Target, biotin--protein ligase from Xanthomonadales: MHGEYKMPGGKLIVIDLDVHGDRLAGVQLSGDFFLEPDDALNTINRTLTGQPAAADQADIAAALHAALGPEVTMYGISPDAIAVAVQRALRGEPAA

Starting design, a 63-residue minibinder: SNLWKKIYEIIEKEESSEELKELKKKFKEKVEKGIIDQNLFQKVASSLPKEVRKKIIKVLLNN

Predicted complex (target, then binder):
Amino acid sequence: MHGEYKMPGGKLIVIDLDVHGDRLAGVQLSGDFFLEPDDALNTINRTLTGQPAAADQADIAAALHAALGPEVTMYGISPDAIAVAVQRALRGEPAA
Amino acid sequence: SNLWKKIYEIIEKEESSEELKELKKKFKEKVEKGIIDQNLFQKVASSLPKEVRKKIIKVLLNN
């Protein structure tokens, strides 16, 4: 499944994922952004993997906020924007 | 896209350790194929001097 989102004033987010046993699986975040420290990408992918496929946008964003400490810097994206892209991947919505 | 080619040009100009040279070669191959490998990009950019990384981030944010 594939989802894309670009928040106003932000950069492109691309999410590729599968659903196994009603849970997100194989989550890969990419796009026109940068993260510091570099391990933040792995943290995001691990946090999203195993989330319920029925999780709403707010639940996904909260899980990301909880997993990403204050040391993480996101250039061009946000946890809320990532959550929109995940929801678009799950719903098969076209890019807005 | 031209964005990732511009980013690779910045990366290519930097002198690199043997390990970073191999990562840069793999990154170039992905860019040429039109593939965004975010893991590889994060590793390459994080291995560069801070000032070079700032330049890359500016190119990303201005596009």

The site centres on the target's stretch from S30 to E36, including the aromatic pair F33 and F34, with K11, D38, L41 and Y75 around it. The binder meets it mainly with helices 3 and 4, while helix 1 reaches the target's D32. Every structure and effect described here is computed rather than measured. Each candidate is built on the best design so far, called the baseline, and compared with it.

## Candidate 1

The binder's Q38, in helix 3, rests against target S30, F33 and L41 and hydrogen-bonds to the backbone of G31 and F33. Does Q38F make the binder stick better?

Prediction: No, binding stays roughly where it was, and Q38 remains. The ring covers the same residues without the hydrogen bonds, while the binder's L3, W4 and N39 lose contacts. Gains and losses may cancel.

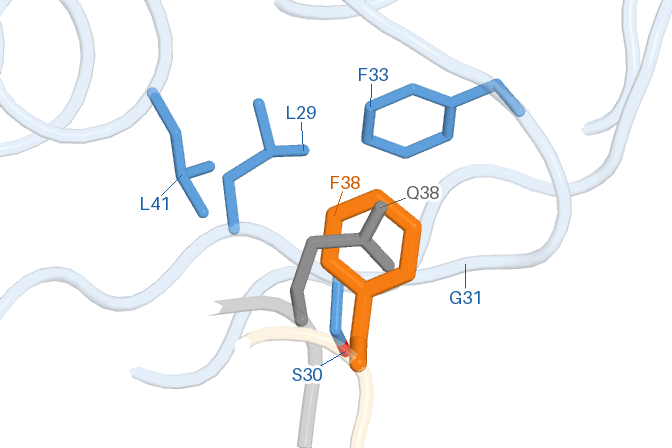
Q38F beside target S30, G31, F33 and L41, with the old side chain gray, the new one orange and target residues blue. Here and below, any dashes link polar atoms that lie close in one sampled model; the description keeps to bonds found in a majority of the models.

## Candidate 2

The binder's I57, in helix 4, touches target F34 and Y75, while Q38 bonds to the target backbone. How does Q38M/I57F affect the bound state?

Prediction: It is greatly destabilised, and the pair is dropped. No reliable bound arrangement emerges. Lost hydrogen bonds or crowding at position 57 could be responsible.

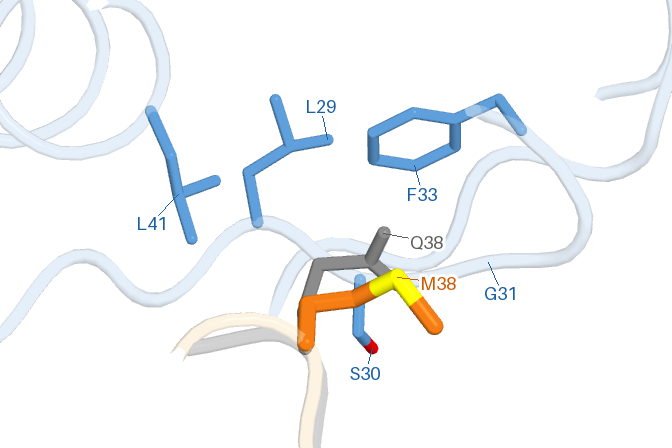
Q38M overlaid on the baseline pose, near target S30, G31, F33 and L41.

## Candidate 3

R53, in binder helix 4, lies against target F34 and forms a salt bridge with E36. What happens to binding with R53W?

Prediction: Binding decreases sharply, so R53 stays. The binder can no longer be placed with confidence. Tryptophan cannot pair with the glutamate's charge, and its rigid ring may fit poorly where arginine can bend.

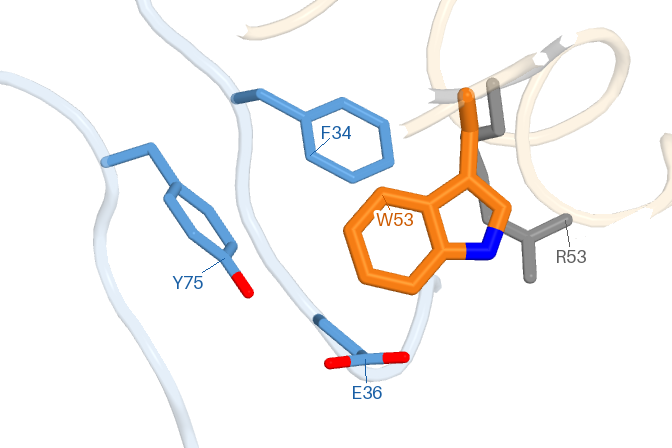
R53W with target F34, E36 and Y75.

## Candidate 4

The binder's Q42, in helix 3, contacts target F34, L35 and L41 and hydrogen-bonds to the L35 backbone. Its L60, in helix 4, touches target D32 and F33 and bonds through its own backbone to K11. Is Q42T/L60F good or bad for binding?

Prediction: Very bad, and neither swap is kept. The docking becomes uncertain. Threonine may be too short to reach L35, or phenylalanine too bulky beside F33.

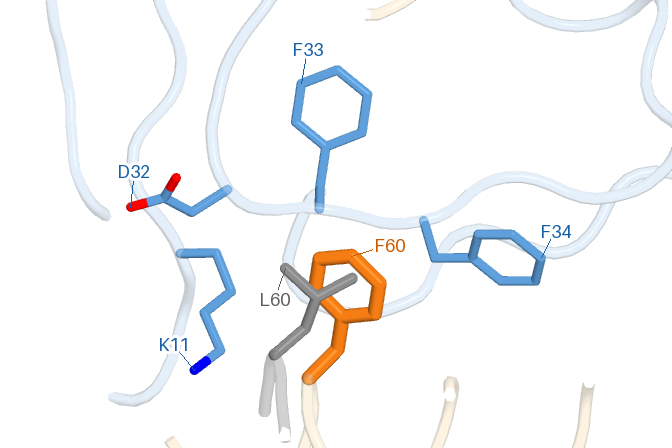
L60F with target K11, D32, F33 and F34.

## Candidate 5

L3 in binder helix 1 touches target D32, and A45 in helix 3 sits against target F34. Should we expect L3A/A45P to improve the binder?

Prediction: No, expect a steep decline, so the baseline stands. No dependable complex appears. Proline tends to break helices and may distort helix 3, though shortening L3 could also contribute.

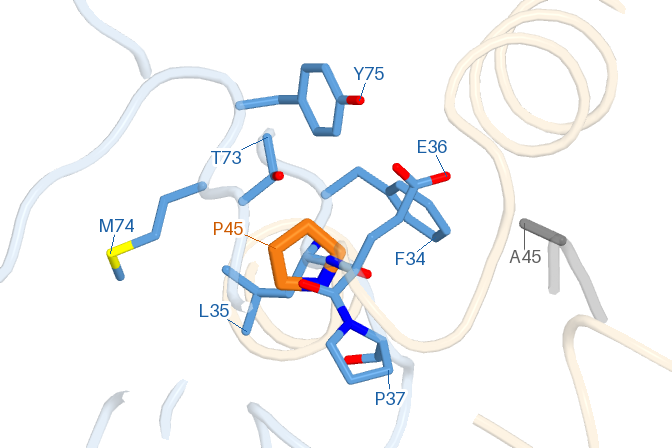
A45P overlaid on the baseline pose, near target F34, L35, E36 and Y75.

## Candidate 6

The binder's L60 leans on target D32 and F33. Does L60I make the binder hold on more tightly?

Prediction: Yes, binding improves, and L60I enters the baseline. I60 keeps the backbone hydrogen bond to target K11 and the contact with F33, and now presses against K11 instead of D32. Branching closer to the backbone probably suits this spot.

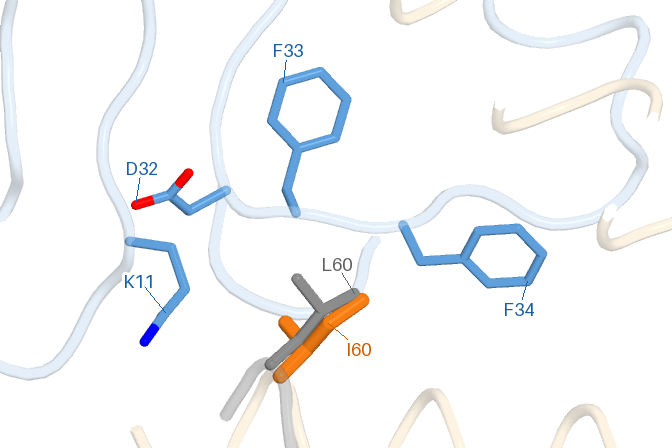
L60I with target K11, D32, F33 and F34.

## Candidate 7

The binder's I57 meets target F34 and Y75, and its I60 meets K11 and F33. How would you characterise the impact of I57G/I60V on the bound state?

Prediction: It is destabilised, and both isoleucines stay. G57 only grazes its partners, and the binder's W4 trades its hydrogen bond to target D32 for simple contact. V60 retains its partners and, with binder I56, reaches target F34. That apparently cannot offset the smaller side chains, and glycine may also loosen the helix.

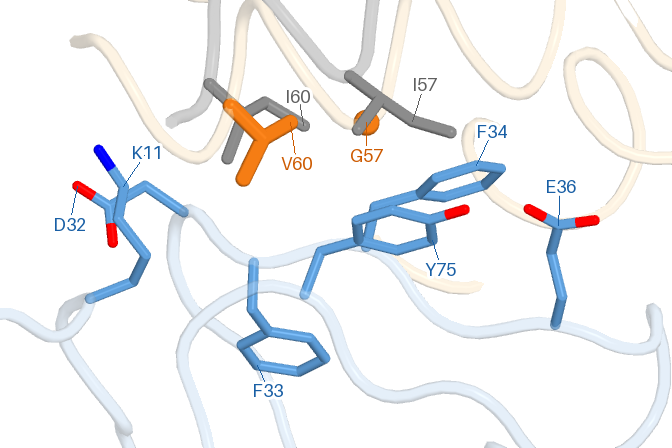
I57G/I60V with target K11, F33, F34 and Y75.

## Candidate 8

The binder's I60 nestles against target K11 and F33. What happens to binding if we introduce I60M?

Prediction: Binding falls steeply, and I60 is retained. The binder's position becomes unreliable. Hydrophobicity alone seems insufficient here, since long, flexible methionine lacks the compact branching of leucine and isoleucine.

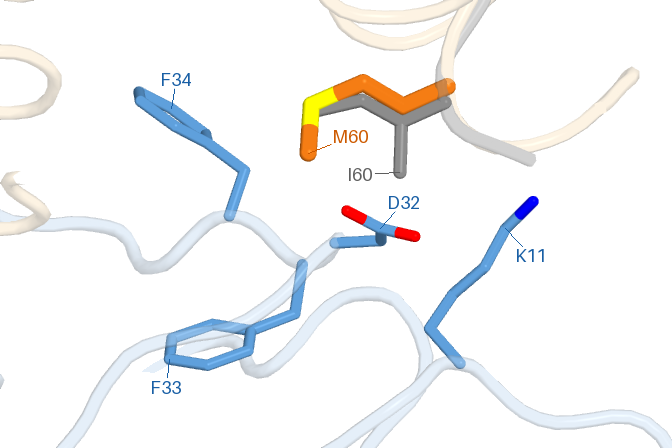
I60M with target K11, D32, F33 and F34.

## Candidate 9

The binder's Q38 still touches target S30, F33 and L41 and bonds to the G31 and F33 backbone. With I60 in place, is Q38F good or bad for binding?

Prediction: Good, and F38 joins the baseline. The ring lies across target S30, G31, F33 and L41. Binder Q42 loses its packing against L35, and W4 touches D32 without a hydrogen bond. Unlike in candidate 1, helix 1 keeps its hold on the target, which may let the ring's hydrophobic contact pay off. A swap's value can depend on the rest of the design.

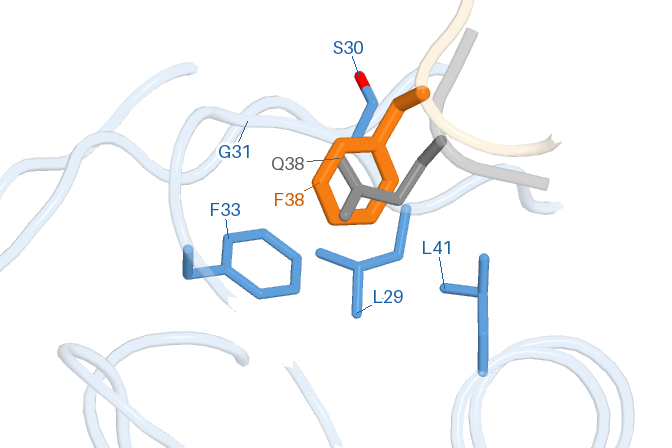
Q38F with target S30, G31, F33 and L41.

## Candidate 10

N39, in binder helix 3, now only brushes target Q28 and L41. If we introduce N39E, should we expect an improvement?

Prediction: No, expect no meaningful change, so the baseline stands. E39 just skims L41, and this position probably lies too near the rim for the added charge to matter much.

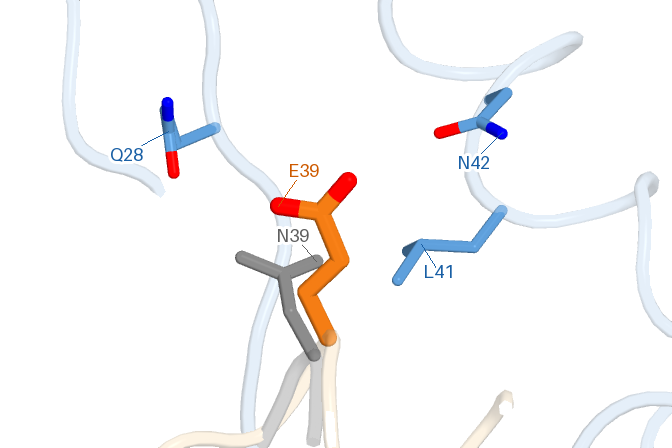
N39E with target Q28, L41 and N42.

## Candidate 11

The binder's R53 engages target F34 and E36, and its terminal N63 makes a backbone hydrogen bond to target K11. Does R53W/N63S make the binder stick better?

Prediction: No, binding is much worse, and the pair is discarded. No trustworthy placement is found. R53W was already damaging alone, so it is the likelier cause, and N63S does not rescue it.

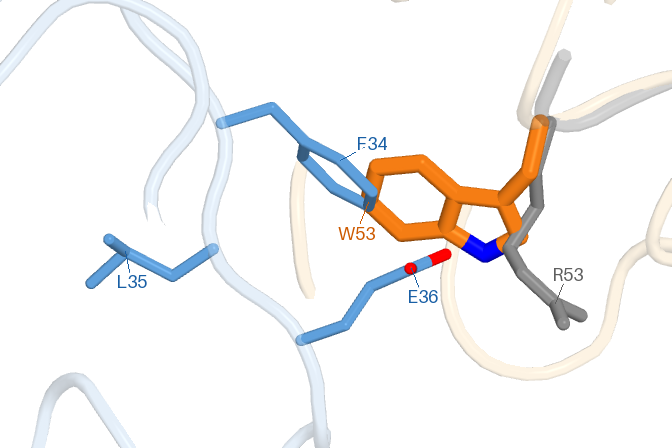
R53W overlaid on the baseline pose, near target F34, L35 and E36.

## Candidate 12

The binder's I57 sits against the target's aromatic F34 and Y75. What does I57F alone do to the bound state?

Prediction: It is strongly destabilised, and I57 stays. With no clear complex to inspect, crowding by the larger ring is a plausible inference. This swap may also be enough to explain candidate 2.

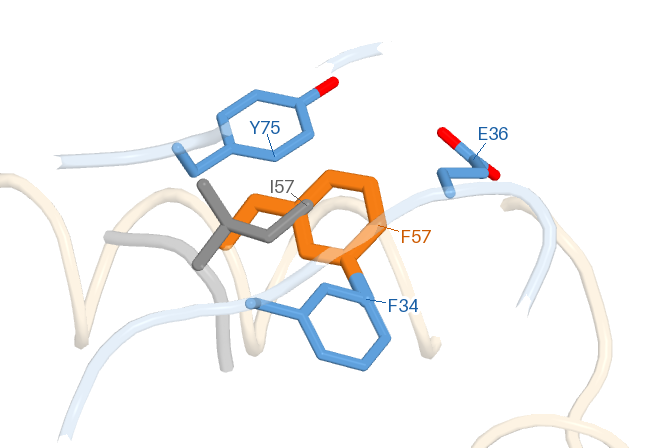
I57F with target F34, E36 and Y75.

## Candidate 13

W4, in binder helix 1, rests on target D32. What happens to binding with W4H?

Prediction: Binding decreases, so W4 is kept. H4 makes no consistent contact with the target, probably because its smaller ring falls short. Binder Q42 gains contact with target L35 and a hydrogen bond to D38, and I60 reaches F34, but these do not compensate.

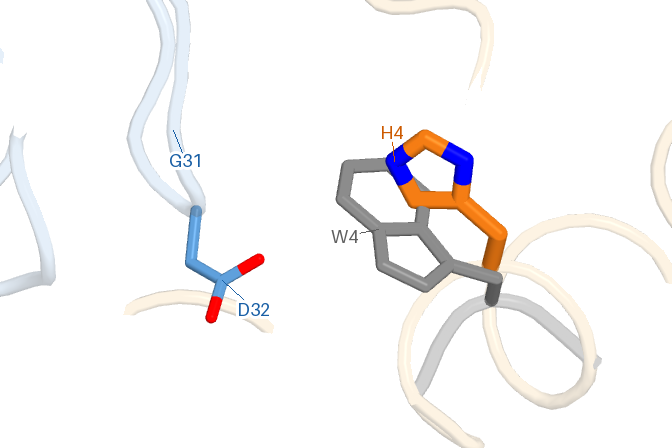
W4H with target G31 and D32.

## Candidate 14

The binder's N39 lightly touches target Q28 and L41, while its loop residue L48 has no lasting target contact. Good or bad for binding: N39E/L48F?

Prediction: Good, and both swaps are carried forward. E39 only grazes target L41 and N42, and F48 stays off the interface, but binder Q42 now packs against target L35 and I60 against F34. Since N39E alone changed little, the gain seems to need L48F, by itself or together with E39. Direct contacts do not explain it, though the ring may adjust how helices 3 and 4 sit.

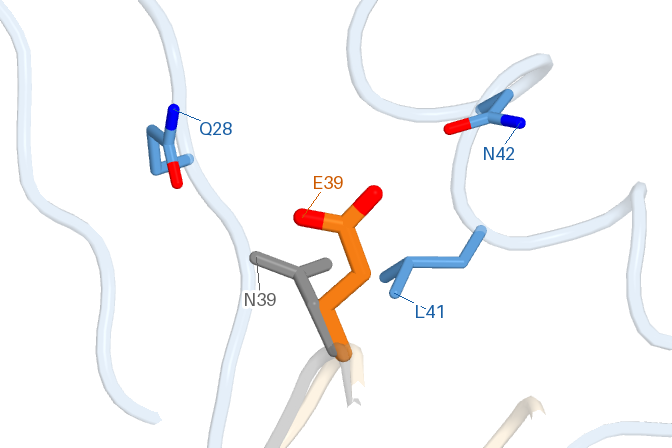
N39E with target Q28, L41 and N42.

## Candidate 15

The binder's I57 contacts target F34 and Y75, and its I60 contacts K11, F33 and F34. Should we expect I57A/I60T to help?

Prediction: No, expect a large decline, and neither is adopted. A57 touches Y75 but loses F34. T60 keeps the backbone bond to K11 but no longer packs against it. Elsewhere, binder Q42 loses its packing with L35, while R53 adds some with E36. The smaller side chains, one of them polar, probably leave the aromatic patch poorly covered.

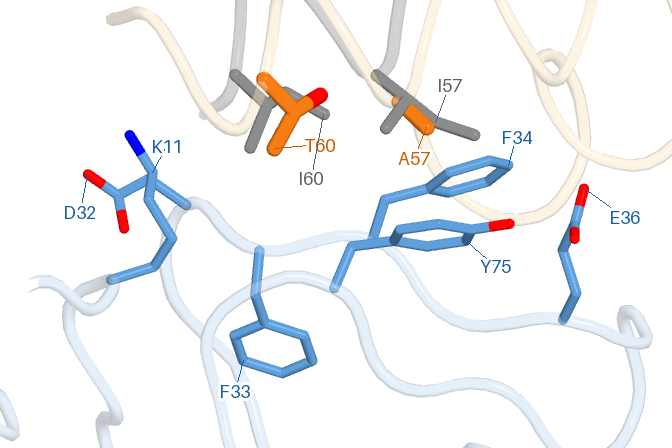
I57A/I60T with target K11, F33, F34 and Y75.

## Candidate 16

The binder's L3 touches target D32, and its A45 lies against target F34. Does L3E/A45Y strengthen the grip on the target?

Prediction: No, it weakens binding greatly, and the baseline is unchanged. The binder finds no convincing position. Glutamate may repel D32, or tyrosine may overfill the space beside F34, but the two effects cannot be separated.

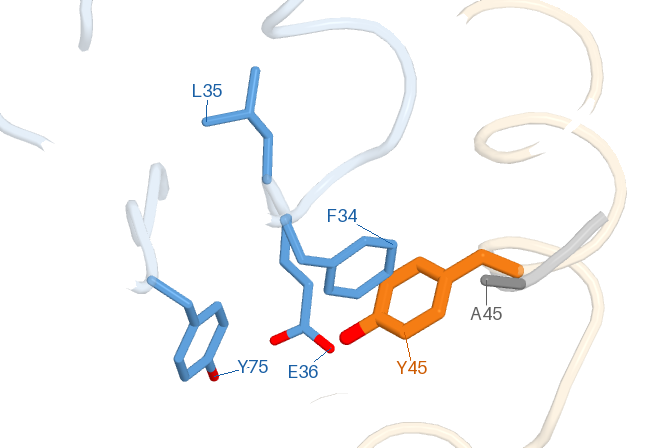
A45Y overlaid on the baseline pose, near target F34, L35, E36 and Y75.

## Candidate 17

In binder helix 4, R53 touches target F34 and pairs with E36, while L61 rests on target Y75. How does R53K/L61Y affect the bound state?

Prediction: It is severely destabilised, and the pair is set aside. The binding geometry is left unresolved. Lysine keeps the charge but may lack arginine's reach, and tyrosine may crowd Y75. Either or both could be at fault.

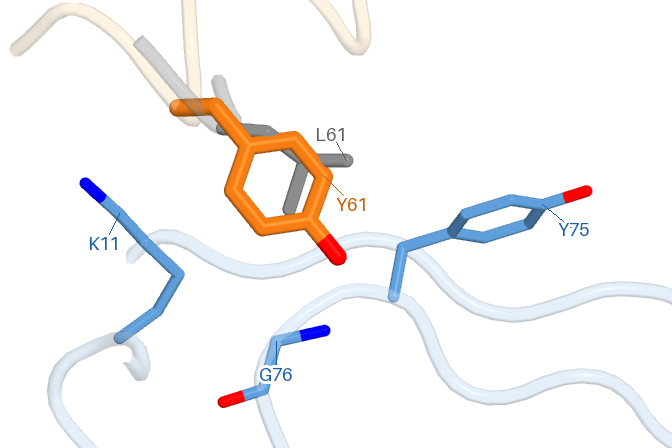
L61Y with target K11, Y75 and G76.

## The resulting design

The best design is candidate 14, which carries Q38F/N39E/L48F/L60I and is predicted to bind far better than the start, with a confidently modelled interface.

Its sequence: SNLWKKIYEIIEKEESSEELKELKKKFKEKVEKGIIDFELFQKVASSFPKEVRKKIIKVILNN

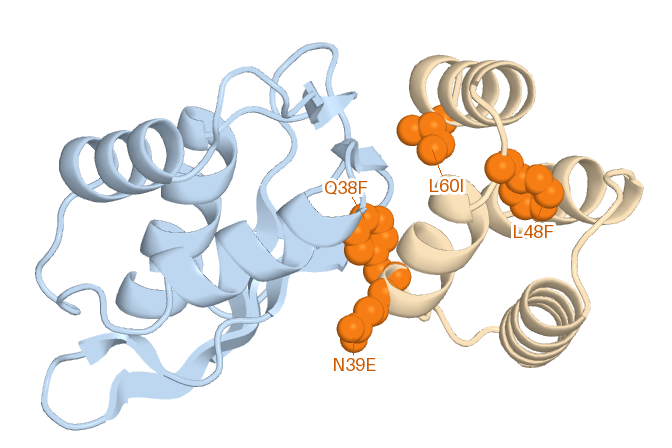
The whole final complex, with the target pale blue, the binder pale orange and side chains that differ from the start as orange spheres.

## What does this target want from a binder?

The predictions favor closely fitted hydrophobic cover over the target's F33, F34 and Y75, supplied by binder F41, A45, I57, I60 and L61. Isoleucine is the best residue tried at both 57 and 60, and with I60 present, phenylalanine is preferred at 38. Among polar contacts, the best design retains R53 for the salt bridge to target E36 and Q42 for the L35 backbone. Tryptophan at 4 suits target D32 better than histidine, and F48 appears to help indirectly, at least alongside E39.

The predictions argue most directly against tryptophan at 53, phenylalanine at 57 and methionine at 60. Shrinking 57 and 60 together is also disfavored. Proline or tyrosine at 45, threonine at 42, lysine at 53, tyrosine at 61 and replacements of L3 all deserve caution, though each appears only in a paired swap.